Biochemist: The target is an RNA-binding protein from Thermogymnomonas acidicola: MSRHFVSKKEARMVSQKIRELGLQLSDGPTEVEEGRGVKVYFISGMPVLFSSGIEVPTLHLINRSRPQRSWIEVDDGAVPRISSGANLFAQGIVSMDTAIRKGDVVYIRDGKGTYVAVGIAERDGQEIMANKVGLAARVIHHVGDSIFKSYQRE

The starting design is a 74-residue minibinder: QRLVRDPATGYIYTEEQLRATLREVEEALREYRAALERRLAEGGASEEEIRRLRNDVDSLAMYADRMARLLAAQ

The predicted pose of the binder on its target:
Amino acid sequence: MSRHFVSKKEARMVSQKIRELGLQLSDGPTEVEEGRGVKVYFISGMPVLFSSGIEVPTLHLINRSRPQRSWIEVDDGAVPRISSGANLFAQGIVSMDTAIRKGDVVYIRDGKGTYVAVGIAERDGQEIMANKVGLAARVIHHVGDSIFKSYQRE
Amino acid sequence: QRLVRDPATGYIYTEEQLRATLREVEEALREYRAALERRLAEGGASEEEIRRLRNDVDSLAMYADRMARLLAAQ
Repeated sequence: MSRHFVSKKEARMVSQKIRELGLQLSDGPTEVEEGRGVKVYFISGMPVLFSSGIEVPTLHLINRSRPQRSWIEVDDGAVPRISSGANLFAQGIVSMDTAIRKGDVVYIRDGKGTYVAVGIAERDGQEIMANKVGLAARVIHHVGDSIFKSYQRE
Repeated sequence: QRLVRDPATGYIYTEEQLRATLREVEEALREYRAALERRLAEGGASEEEIRRLRNDVDSLAMYADRMARLLAAQ
């Protein structure tokens, strides 16, 4: 577990990935911490991305950025289960960005606008809302997981 | 055709849609329960894997119960 500043090139790549995910954050000193098969990037001391097979934005970043796309709002009954790592089933969805496509990274929020999980869309958003059955997204990062807990106190 | 609002999500079903959706959720619940049973029987699954699968089962059970209650109120 080592944490160090990255090159200017790598910092630009991290910032670019954040923008590609539909998120925003001011540029700043960029660090990486590696260990246990996971890379975690920081900008100005805040965790922003981690790599676990794919690049995943942190809930820290998502709640700061308030994404304009790829969002899904879930009902109150779904929140505790998703916050504990359950996948998102279509029956729990209140509303969503219907431009979401299968395979997209999606940002799952409660009714108050707090983001509690990140997922990968299992189906297109228009299909999900037209036919409210089945798996809608697989949860890959949530408020109860090790990444969130490791940096919560920071 | 009678319309049924799910107060948790605001989604509006016809009664026929609600019955069909309940059947699909119940089938998914059976499949997820069977998957959980298999992983427990195989052994070697991490506590995290089992916990996540139990959470999925609990979610589907909640949705099945909610939809059944909406139908019973008709």

How does it sit?

Structural biologist: Its second helix lies across target Phe89 and Gln91, supported by the first helix, a loop and a strand. Every structure and binding change here comes from a prediction model, not from measurement. Residues numbered 75 or above are the target's; the rest are the binder's unless specified.

Biochemist: In helix two, Asn55 hydrogen-bonds to Ser84's backbone, Leu60 touches Phe89, and Met62 touches Gly77. Which way does binding move with p.Asn55Arg, p.Leu60Phe and p.Met62Gln?

Structural biologist: Downward, in the prediction. The binder relocates, putting Phe60 against target Phe5 and Pro29 and leaving Arg55 and Gln62 without lasting partners. The larger side chains may fit the original site poorly.

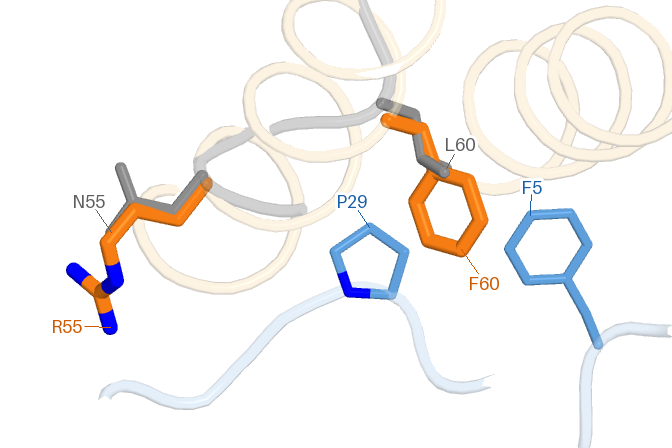
p.Asn55Arg and p.Leu60Phe near target Phe5 and Pro29, with the old binder overlaid on the new pose (old side chains gray, new orange, target blue). In every panel, a dashed line is a polar contact in that particular model; only those that persist from model to model count as bonds in the text.

Biochemist: Loop residue Ala8 touches Asp75, helix-one Tyr32 touches Phe89, and Arg51 bonds to Ser84's backbone. Do p.Ala8Pro, p.Tyr32Phe and p.Arg51Lys improve or worsen binding?

Structural biologist: They worsen predicted binding. Pro8 and Phe32 keep their partners, but Lys51 only grazes Ser84. Packing lost elsewhere, on Arg81 and Gln91, may contribute.

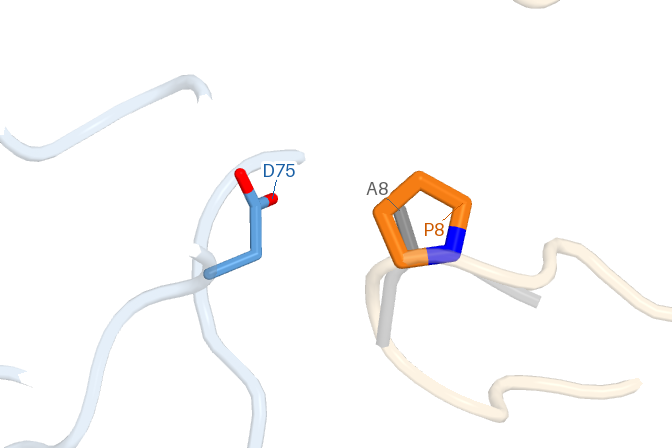
p.Ala8Pro beside target Asp75.

Biochemist: Helix-one Thr21 rests on Val133. Would you expect weaker binding from p.Thr21Phe with p.Ala8Tyr and p.Leu60Phe?

Structural biologist: Yes, far weaker. No reliable pose emerges; three added rings may crowd the interface.

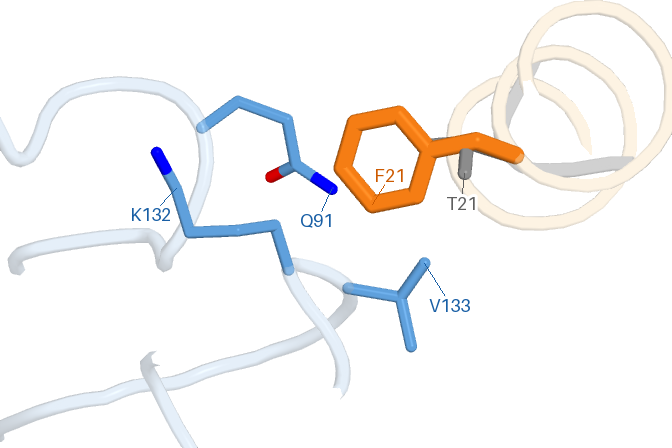
p.Thr21Phe overlaid on the parent's pose, near target Gln91, Lys132 and Val133.

Biochemist: Arg52 bonds to the Gly85 and Val139 backbones; Arg66 pairs with Asp75 and bonds to Gln91's backbone. Where do p.Ala8Ser, p.Arg52Gln and p.Arg66Glu take binding?

Structural biologist: Steeply down, by prediction, with no dependable placement. Glu66 would plausibly repel Asp75.

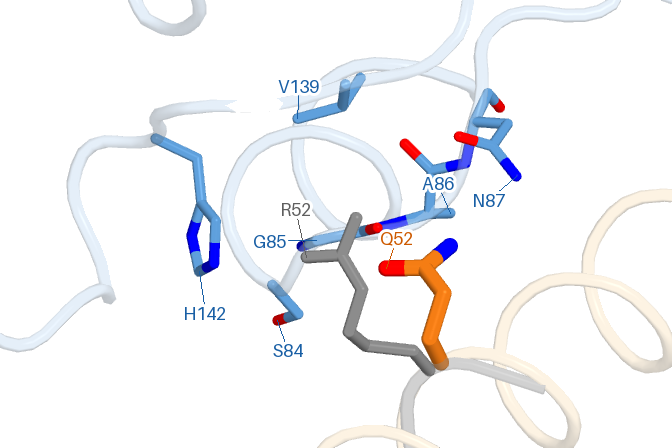
p.Arg52Gln overlaid on the parent's pose, near target Gly85 and Val139.

Biochemist: Strand residue Tyr11 contacts Lys132, and helix-one Glu24 contacts Val133. Do p.Tyr11Phe, p.Glu24Asp and p.Arg52Ser help or hurt?

Structural biologist: They hurt modelled binding. Phe11 and Asp24 retain those contacts, while little Ser52 loses arginine's backbone bonds and Arg66 releases Gln91. The cause isn't isolated.

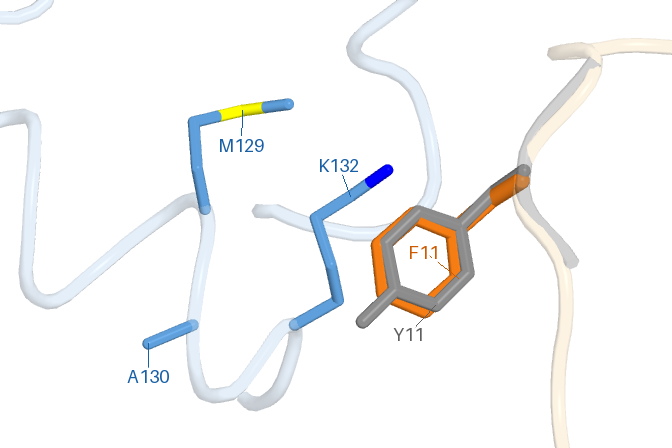
p.Tyr11Phe near target Met129 and Lys132.

Biochemist: At positions touching Asp75, Val133 and Phe89, should p.Ala8Glu, p.Glu24Gln and p.Leu60Tyr bind less well than the parent sequence?

Structural biologist: Yes, much weaker binding is anticipated. The binder moves, with Gln24 bonding to target Arg3's backbone and Tyr60 meeting target Phe5 and Pro29. An aromatic at 60 again accompanies displacement, though Asp75 could also repel Glu8.

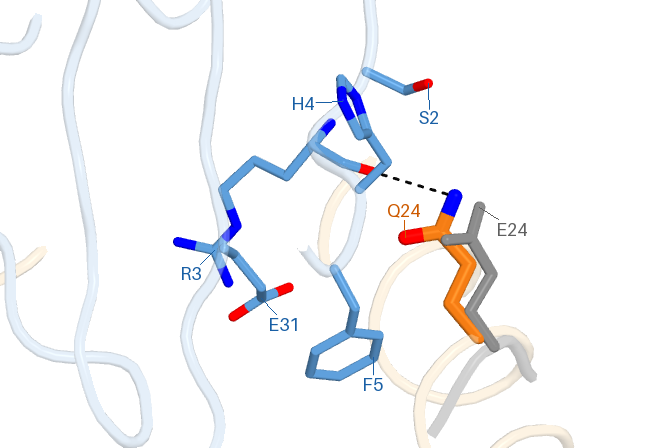
p.Glu24Gln near target Arg3 and Phe5, with the old binder overlaid on the new pose.

Biochemist: Helix-two Ser59 sits against Phe89. Which direction for p.Ser59Phe with p.Ala8Arg and p.Arg66Glu?

Structural biologist: Sharply downward in the model. Arg8 forms a salt bridge with Asp75, and Phe59 spreads across Ala78, Arg81, Ile82, Asn87 and Phe89. But Glu66 holds nothing and Tyr63 leaves Phe89, so the additions apparently cannot replace the original arrangement.

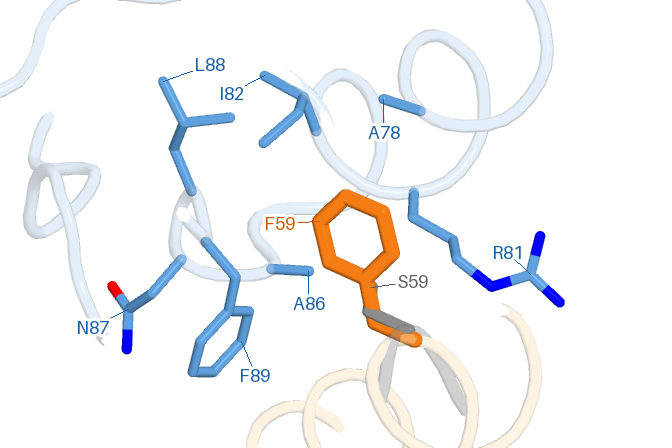
p.Ser59Phe among target Ala78, Arg81, Ile82, Asn87 and Phe89.

Biochemist: Returning to the residues facing Asp75, Phe89 and Gly85, do p.Ala8His, p.Tyr32Glu and p.Arg52Thr improve or worsen things?

Structural biologist: Neither; predicted binding is about level, and the parent sequence stays. His8 touches Asp75, Glu32 loses Phe89, and Thr52 just brushes Gly85 and Asn87. Arg51 and Arg66 also lose their backbone bonds. The contacts don't explain this tolerance.

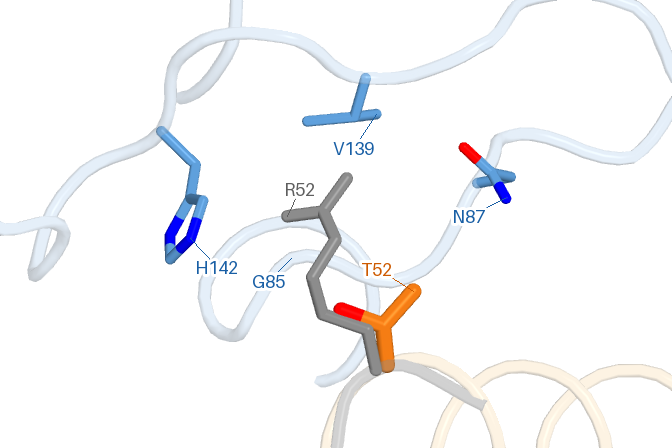
p.Arg52Thr near target Gly85, Asn87 and Val139.

Biochemist: Loop residue Thr9 lies against Asp75, Ile93 and Val94; strand Tyr13 and helix-one Arg39 have no regular partners. Would p.Thr9Asn, p.Tyr13Phe and p.Arg39Ala weaken binding?

Structural biologist: No, better binding is expected, and this mutant becomes the parent sequence. Asn9's amide bonds to Gln91's backbone, Phe13 meets Lys132, and Ala39 stays clear. Tyr11 gains contacts with Ala90 and Gln91. A closer fit of loop and strand may outweigh contacts lost by Arg51 and Asp58.

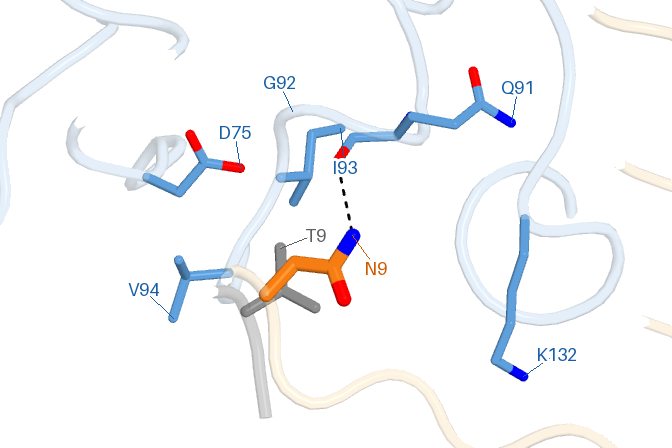
p.Thr9Asn near target Asp75, Gln91 and Val94.

Biochemist: Strand Ile12 skims Lys132, Asn55 contacts Ser84 and Ala86, and Met62 spans Gly77 and Arg81. How does binding move with p.Ile12Leu, p.Asn55Tyr and p.Met62Gln?

Structural biologist: The prediction falls a long way, leaving no trustworthy pose. Tyrosine may be too large at 55, although both losing mutants with changes there also carry Gln62.

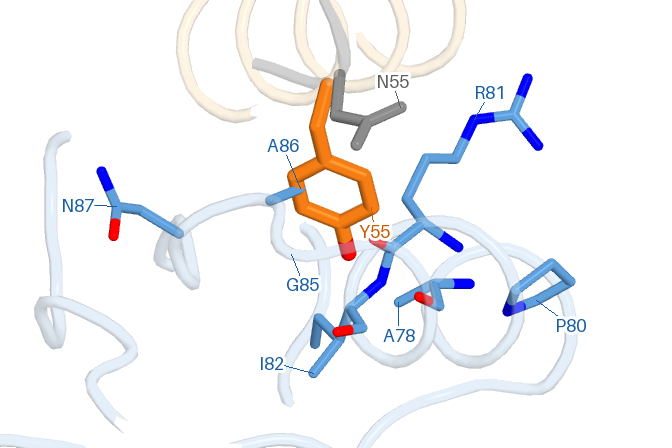
p.Asn55Tyr overlaid on the parent's pose, near target Arg81, Gly85 and Ala86.

Biochemist: Tyr11 now bonds to the Ala90 and Ile93 backbones, while helix-one Val25 grazes Gln91 and Val133. Do p.Tyr11His, p.Val25Thr and p.Asn55Ala help or hurt?

Structural biologist: They help predicted binding, and all three carry forward. His11 keeps the Ile93 bond and lies against Gln91 and Lys132. Thr25, shaped like valine but bearing a hydroxyl, hydrogen-bonds to Gln91. Ala55 fits against Ser84 and Ala86 without asparagine's bond. Compact side chains seem to suit these spots, though the credit can't be divided.

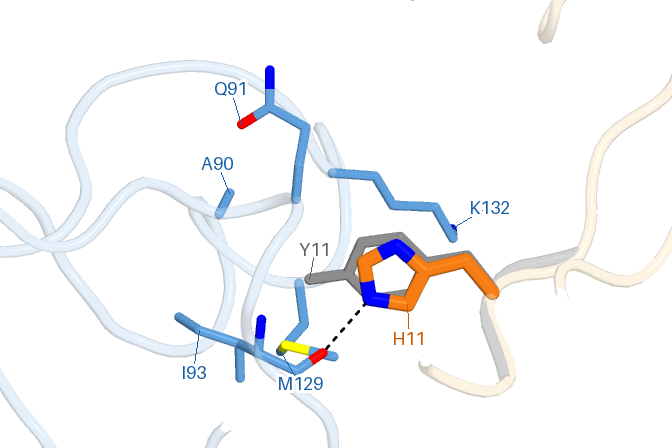
p.Tyr11His near target Gln91, Ile93 and Lys132.

Biochemist: Asn9 holds Gln91's backbone, His11 holds Ile93's, and helix-two Tyr63 covers Phe89, Gln91 and Gly92. Should p.Asn9Leu, p.His11Tyr and p.Tyr63Phe bind less well?

Structural biologist: Yes, by a large predicted margin. Tyr11 still bonds to Ile93, but Leu9 offers only packing, Phe63 leaves Phe89, and Arg66 releases Gln91. Losing both bonds to Gln91's backbone may be costly.

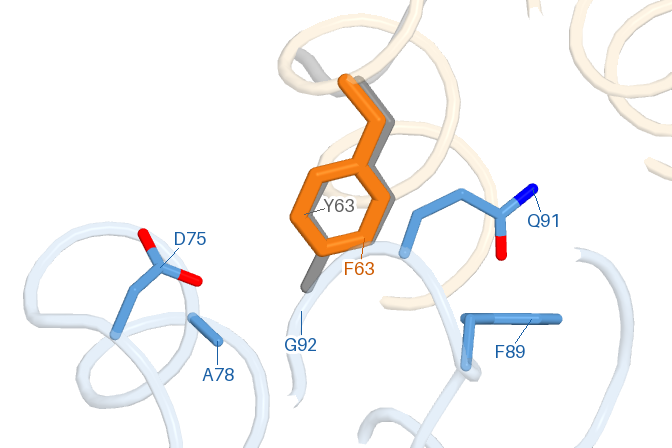
p.Tyr63Phe near target Phe89, Gln91 and Gly92.

Biochemist: Helix-two Asp58 now forms a salt bridge with Arg81. Which way with p.Asp58Ser, plus p.Leu60Phe and p.Tyr63Phe over Phe89?

Structural biologist: Far down, as computed. Both rings touch Phe89, and Ser58 hydrogen-bonds to Arg81, but the charge pair is gone. Asp56 loses a bond to Asn87, and Arg66 again releases Gln91. Tyr63's hydroxyl may help organize this polar network.

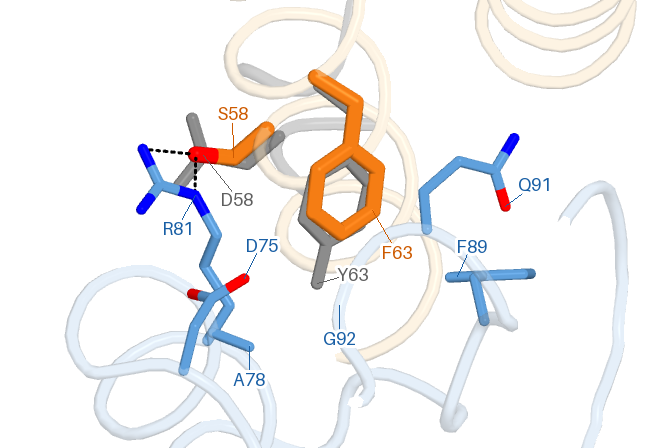
p.Tyr63Phe and p.Asp58Ser near target Arg81, Phe89 and Gln91.

Biochemist: At the residues engaging Ile93, Phe89 and Asp75, are p.His11Trp, p.Tyr32Val and p.Arg66Leu better or worse?

Structural biologist: Much worse, the model predicts. Trp11 keeps the Ile93 bond, but Val32 and Leu66 lose touch, and Tyr63 slips off Phe89. Since losing Tyr32's contact was tolerated earlier, I suspect the missing Arg66 salt bridge.

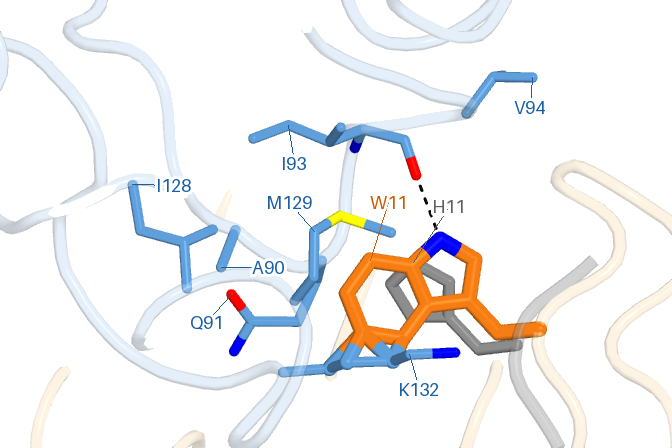
p.His11Trp near target Ile93, Met129 and Lys132.

Biochemist: Arg51 now only brushes Ser84, Ser59 contacts Arg81 and Phe89, and Leu60 contacts Phe89. Would you anticipate weaker binding with p.Arg51His, p.Ser59Ile and p.Leu60Asp?

Structural biologist: Yes, greatly weakened in prediction, with no convincing pose. Isoleucine may crowd position 59, and aspartate would put charge against a hydrophobic ring.

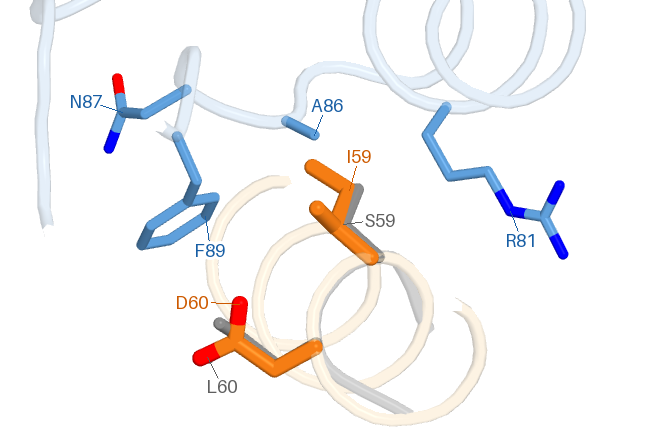
p.Ser59Ile and p.Leu60Asp overlaid on the parent's pose, near target Arg81 and Phe89.

Biochemist: Phe13 contacts Lys132, Ala55 contacts Ser84 and Ala86, and helix-two Asp56 bonds to Asn87's backbone and side chain. Where does binding go with p.Phe13Ile, p.Ala55Val and p.Asp56Tyr?

Structural biologist: Strongly downward, by prediction, and the placement is uncertain. Tyrosine probably cannot reproduce aspartate's short-range bonds, and valine adds bulk close to the target.

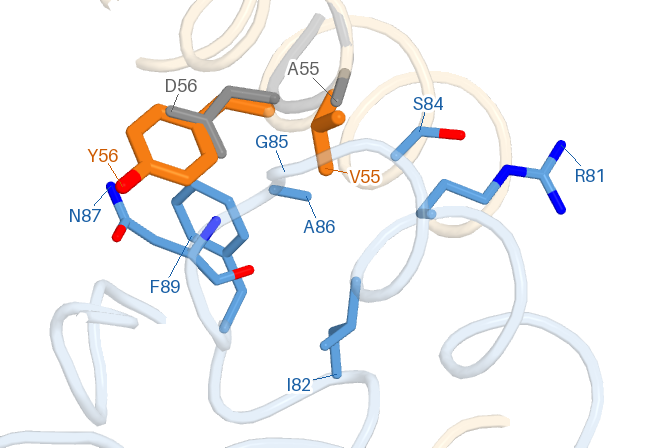
p.Asp56Tyr and p.Ala55Val overlaid on the parent's pose, near target Ser84, Ala86 and Asn87.

Biochemist: Which design comes out best?

Structural biologist: The one carrying p.Thr9Asn, p.Tyr11His, p.Tyr13Phe, p.Val25Thr, p.Arg39Ala and p.Asn55Ala, predicted to bind far better than the start, with a confidently modelled interface: QRLVRDPANGHIFTEEQLRATLRETEEALREYRAALERALAEGGASEEEIRRLRADVDSLAMYADRMARLLAAQ

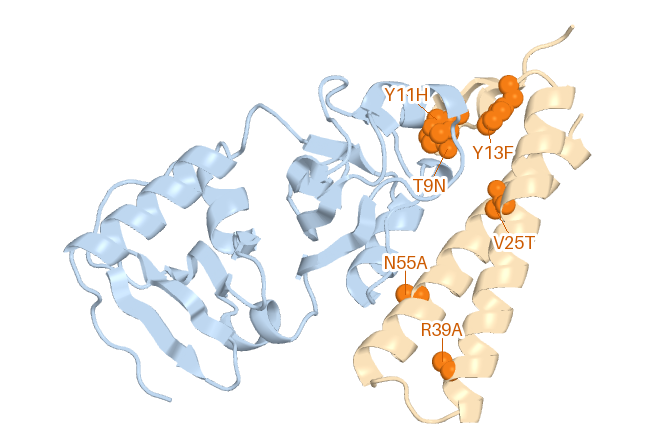
The final complex, target pale blue and binder pale orange, with changed side chains as orange spheres.

Biochemist: So what does this target want?

Structural biologist: Mutations came in groups, so individual preferences are inferences. The predictions favor polar partners around Gln91 and Ile93, from Asn9, His11 and Thr25, with Phe13 against Lys132. Along helix two, they favor Arg66 opposite Asp75, Asp58 opposite Arg81, Asp56 bonding to Asn87, and Leu60 and Tyr63 on Phe89. Small residues suit 55 and 59, while 32 and 52 can sometimes vary. They disfavor bulk at 55 or 59, rings or acid at 60, removing Tyr63's hydroxyl, and giving up the positive charge at 66.